A binder for this site on the Pseudomonas transglycosylase SLT domain-containing protein had to complement a chemically mixed, largely helical surface. Aliphatic and aromatic side chains, which gain from burial, lay near charged groups, which give up water only at a cost. All structures and effects described here were computed, with prediction rather than experiment deciding each outcome.

Target sequence: MPGQRGRRTAKAARVLAGACSATRSRRAPHWLALAAVAYKESHLNPKARGSGGASGLMQITPAAARSVGVGNVHDKDSNVLAASRYLTKIRKQFFSSKHLDERERLAFTLAAYNMGPERVQNLRTQARRRGLDPNRWFFQVERVAAEEIGMGVVSYVSSVNKYYLAYERERVRLEPGVRAKTATAQK

Starting minibinder, 65 residues: MSEEEKEIEKRFKKAVKNAVDFLNILVKDFGVPNKSRIIALRIMLFEEFFEEFTDKILEEFIKEN

In each round, a script chose mutations in the binder, and the variant was compared with the reference, meaning the best design up to that point. The starting design was the initial reference.

In round 1, I43M likely tied with the reference on binding. On binder helix 2, I43 had rested against target Y167, E170 and R171. Methionine retained Y167 and E170, and in a shifted pose binder S36 gained a hydrogen bond to target E175. A flexible nonpolar side chain apparently served about as well as the branched one, and the reference was kept.

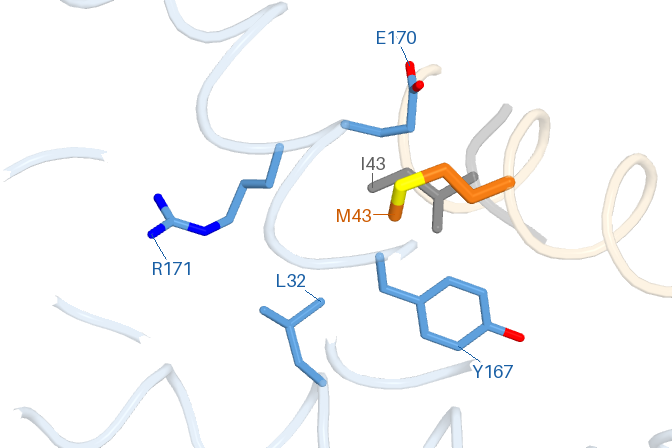
I43M is shown with target L32, Y167, E170 and R171; in all close-ups the old side chain is gray, the new one orange and target residues blue. These views use one predicted model apiece and draw its polar contacts as dashes; the discussion ignores those that don't recur across predictions.

In round 2, predicted binding of the E51M variant was essentially unchanged. E51, in a binder loop, had formed hydrogen bonds to target Y39 and Y163, whereas methionine found no lasting partner. Those bonds may have offered little net gain over hydration of the glutamate. The mutation was not carried forward.

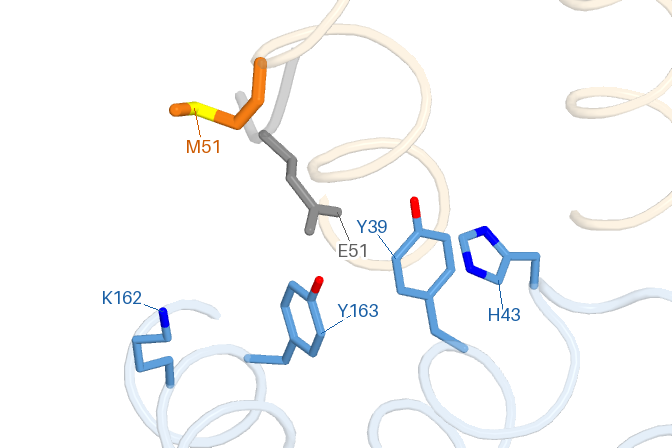
E51M is shown with target Y39, H43, K162 and Y163.

With M44Y in round 3, engagement with the target was likely preserved. M44 on helix 2 had contacted target A35 and L44, and tyrosine lay against Y39 and L44. As the pose moved, binder I39 reached target R171 while binder A40 left target W31. The interface seemed to accommodate the ring by trading contacts, and methionine was retained.

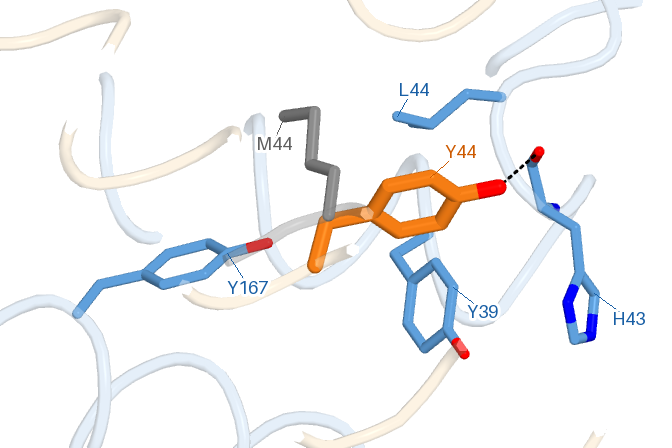
M44Y is shown with target Y39, H43, L44 and Y167, with the old binder superposed on the new pose.

Round 4 introduced I43L, which was predicted to bind about as well as the reference and did not replace it. The pose shifted, and leucine, like methionine, stayed against target Y167 and E170 but not R171. The exact shape of this nonpolar side chain appeared to matter little.

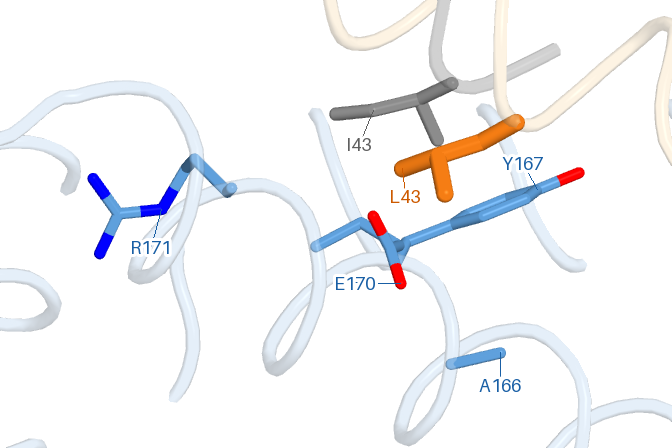
I43L is shown with target A166, Y167, E170 and R171.

In round 5, modelled binding of the I43L+M44N variant was impaired, and the pair was discarded. The binder could not be placed reliably, so its new contacts were unknown. Because I43L alone had been neutral, suspicion fell on M44N, although it was not tested singly. Methionine and tyrosine could both cover target L44, which a short, polar amide would probably do poorly.

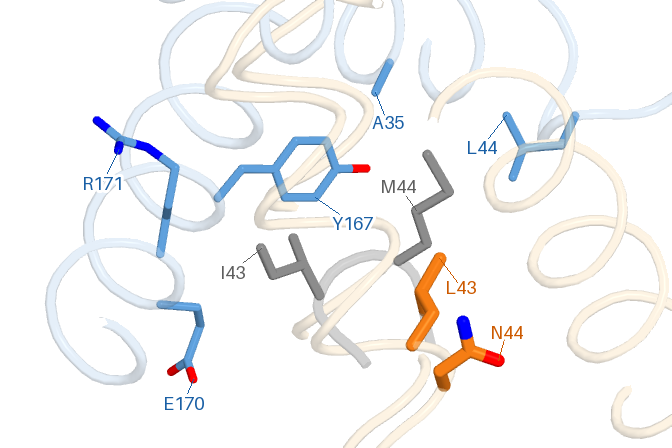
I43L+M44N is superposed on the earlier pose, with target A35, L44, Y167, E170 and R171.

When the binder took on E47D in round 6, its engagement was likely maintained. E47 on helix 2 had lain against target Y167; in an altered pose, the shorter aspartate touched target Y39 and formed a hydrogen bond to it. One tyrosine contact may have compensated for the other, and the reference stood.

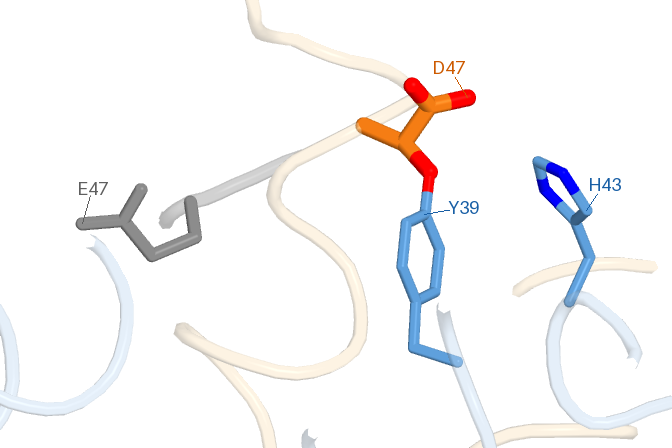
E47D is shown with target Y39 and H43, with the old binder superposed on the new pose.

In round 7, E51T likely matched the reference in binding and was set aside. Threonine made no persistent contact in place of the hydrogen bonds to target Y39 and Y163. Together with E51M, this suggested that the bonds were dispensable whether the replacement was polar or nonpolar.

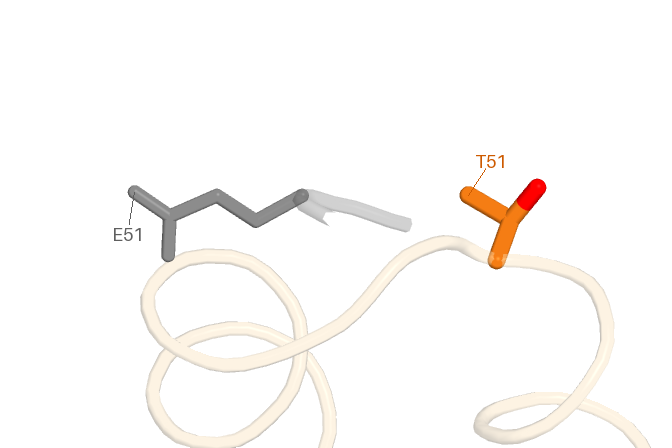
E51T is shown with the old binder superposed on the new pose and no target residue near enough to draw.

In round 8, the F22Y variant had weaker predicted binding and was rejected. F22 on helix 1 had occupied a hydrophobic pocket lined by target A35, A38, L44, L57 and V80. No dependable pose emerged with tyrosine. Its added hydroxyl plausibly crowded the pocket or was buried without a hydrogen-bonding partner.

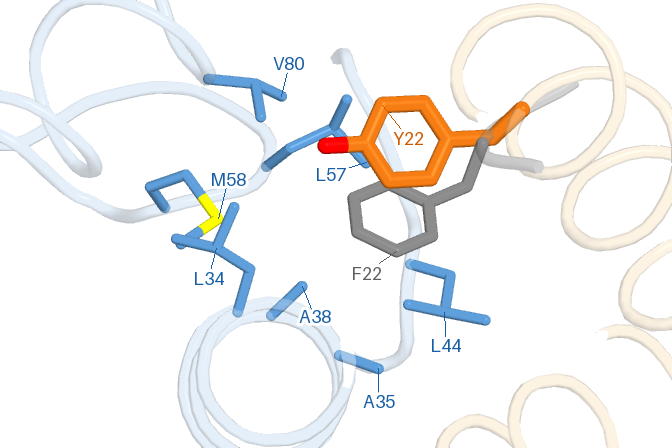
F22Y is superposed on the earlier pose, with target L34, A35, A38, L44, L57, M58 and V80.

With D21W in round 9, engagement was likely impaired, so aspartate stayed. D21 on helix 1 had only grazed target K76, and the placement of the variant was uncertain. So marginal a contact did not readily explain the result, although lost attraction to the lysine or the bulk of the indole might have contributed.

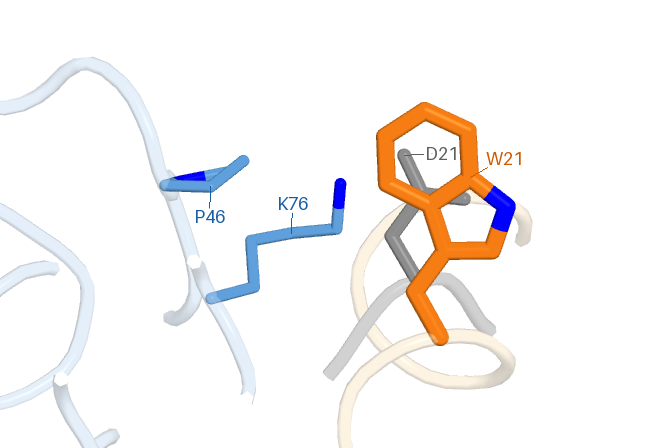
D21W is shown with target P46 and K76.

In round 10, L26V likely lost to the reference on binding and was dropped. L26 on helix 1 had leaned on target W31, while the valine variant lacked a trustworthy pose. Valine is shorter and branches nearer the backbone, so it may have fallen short of the target or made the helix less stable.

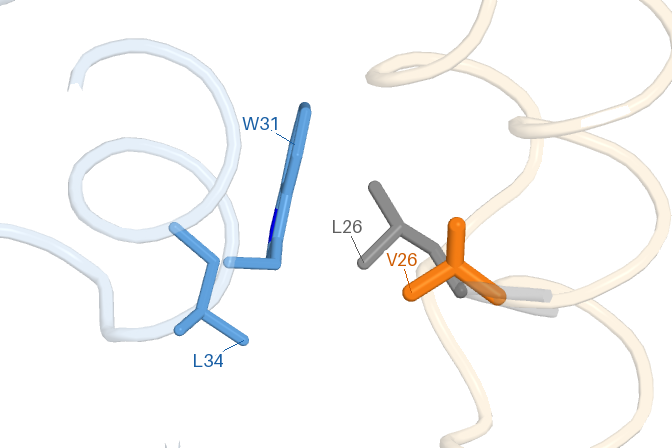
L26V is superposed on the earlier pose, with target W31 and L34.

In round 11, computed binding of the E51K variant was about the same, and the reference remained. Lysine did not replace the hydrogen bonds to target Y39 and Y163 with any stable contact. The pose also shifted, separating binder M44 from target A35. Tolerance even of charge reversal implied that position 51 contributed little.

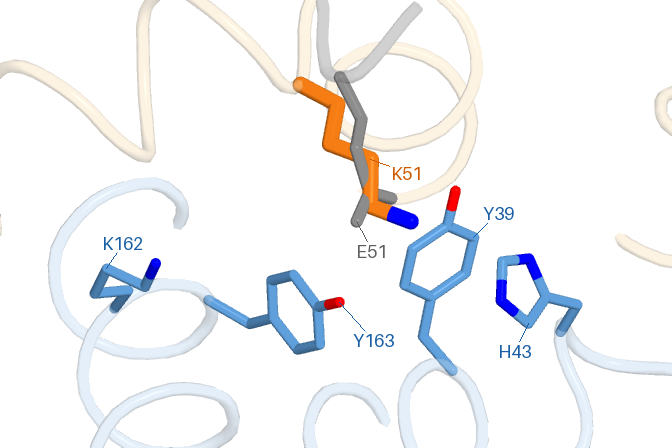
E51K is shown with target Y39, H43, K162 and Y163.

On taking F30T in round 12, the binder was expected to engage the target less well, and phenylalanine was kept. From the loop after helix 1, F30 had covered target L34, V80, L81 and S84. The variant could not be positioned with confidence. A small, polar threonine presumably could not bury this mostly nonpolar patch as the ring had.

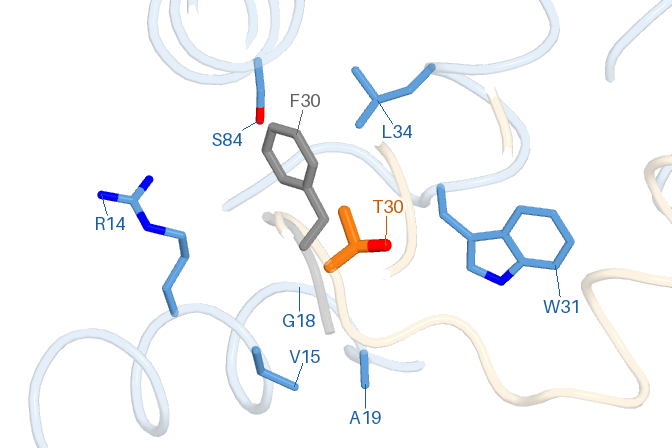
F30T is shown with target R14, V15, G18, A19, W31, L34 and S84.

In round 13, A40L+F50G beat the reference on predicted binding by a wide margin and became the new reference. On helix 2, A40 had touched target W31, and leucine spanned both W31 and Y167. The pose shifted, bringing binder M44 onto target Y167 and drawing binder L26 back from target W31. Loop position 50 had no consistent target contact as either phenylalanine or glycine. Leucine may have filled space between the aromatic rings, and glycine may have let the loop relax, but neither mutation was tested alone and their contributions could not be separated.

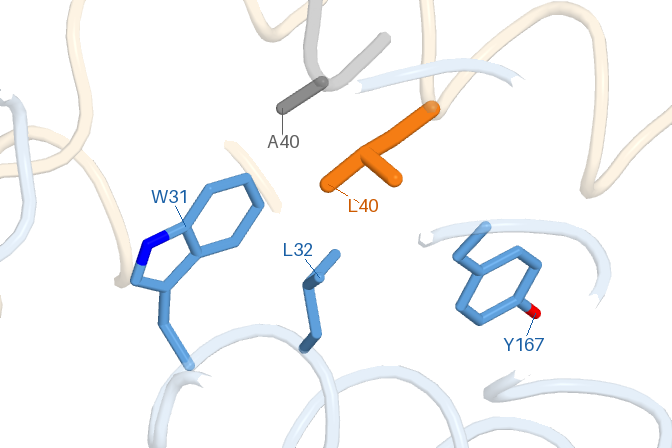
A40L is shown with target W31, L32 and Y167.

Round 14 applied L26V to this new reference, and predicted binding was severely impaired. L26 now only brushed target W31, L34 and A35, yet valine again left the binder without a reliable placement. Such light contacts did not account for so large a loss. Both tests were consistent with leucine supporting helix 1 or the packing around it, and it was retained.

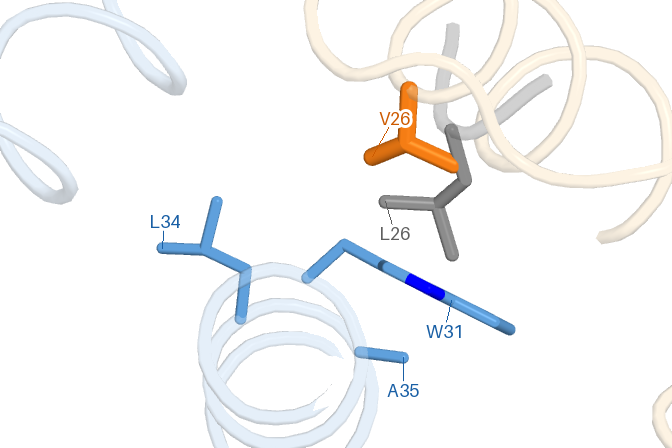
L26V is shown with target W31, L34 and A35.

With V32M in round 15, engagement was likely enhanced, and this variant became the reference. In the loop between helices 1 and 2, valine and methionine both contacted target W31. Nearby, binder L26, F30 and P33 gained contacts with target A35, L81 and W31, respectively, while binder N18, M44 and E47 lost theirs with target L44, Y167 and Y39. The longer, more pliable side chain may have fitted the indole better and helped the loop settle.

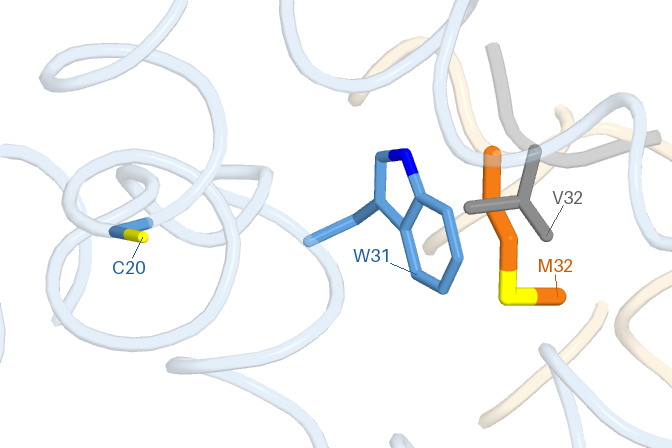
V32M is shown with target C20 and W31.

In round 16, I57E far surpassed the reference in predicted binding and was carried forward. Neither isoleucine nor glutamate at this helix 3 position made sustained contact with the target. Elsewhere, binder E47 regained target Y39, and binder E48 added a backbone hydrogen bond to Y39 and a hydrogen bond to target H43, while binder I43 left target E170. Direct contacts therefore gave no explanation. A change in the binder's own packing or charge may have repositioned the end of helix 2.

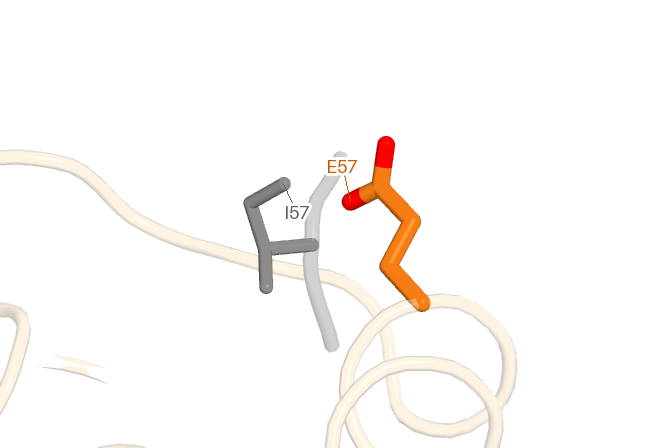
I57E is shown with the old binder superposed on the new pose and no target residue within drawing range.

The best design overall carried V32M+A40L+F50G+I57E. Its predicted binding was far better than that of the starting design, and its interface was modelled with confidence.

Final sequence: MSEEEKEIEKRFKKAVKNAVDFLNILVKDFGMPNKSRIILLRIMLFEEFGEEFTDKELEEFIKEN

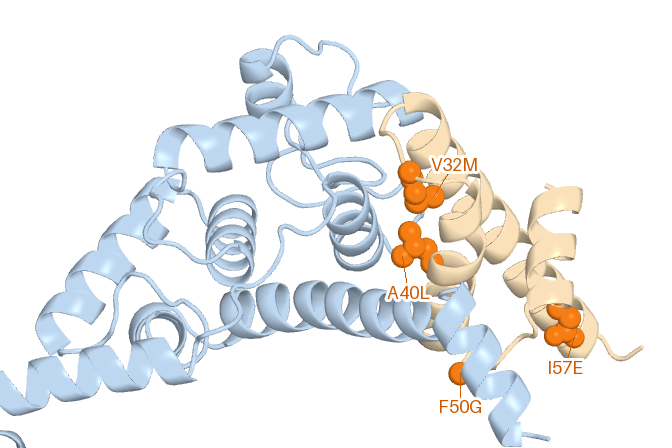
The whole final complex is shown with the target pale blue, the binder pale orange and side chains that differ from the start as orange spheres.

Taken together, the predictions favored a binder with a well-fitted hydrophobic center. They preferred phenylalanine at binder position 22, in the pocket formed by target A35, A38, L44, L57 and V80, and at position 30, over target L34, V80, L81 and S84. Between these they favored leucine at position 26, which finally lay against target L34 and A35. Methionine at position 32 suited target W31 better than valine did. Leucine at position 40, which reached target W31, A35 and Y167, was favored in combination with glycine at position 50. Position 43 accepted isoleucine, leucine or methionine, and position 44 appeared to need a sizeable nonpolar surface, supplied by methionine or tyrosine.

Polar contacts bordered this center in the final model. Binder D21, K28 and R42 formed salt bridges with target K76, D77 and E170, respectively, and binder E48 formed hydrogen bonds with target Y39 and H43, although of these binder residues only D21 was varied. Position 47 tolerated either acidic residue and position 51 every replacement tried, while glutamate was strongly favored over isoleucine at position 57, apparently through an indirect effect. The predictions argued against adding a hydroxyl to the ring at position 22, placing valine at 26 or tryptophan at 21, and using small polar side chains at 30 and probably at 44.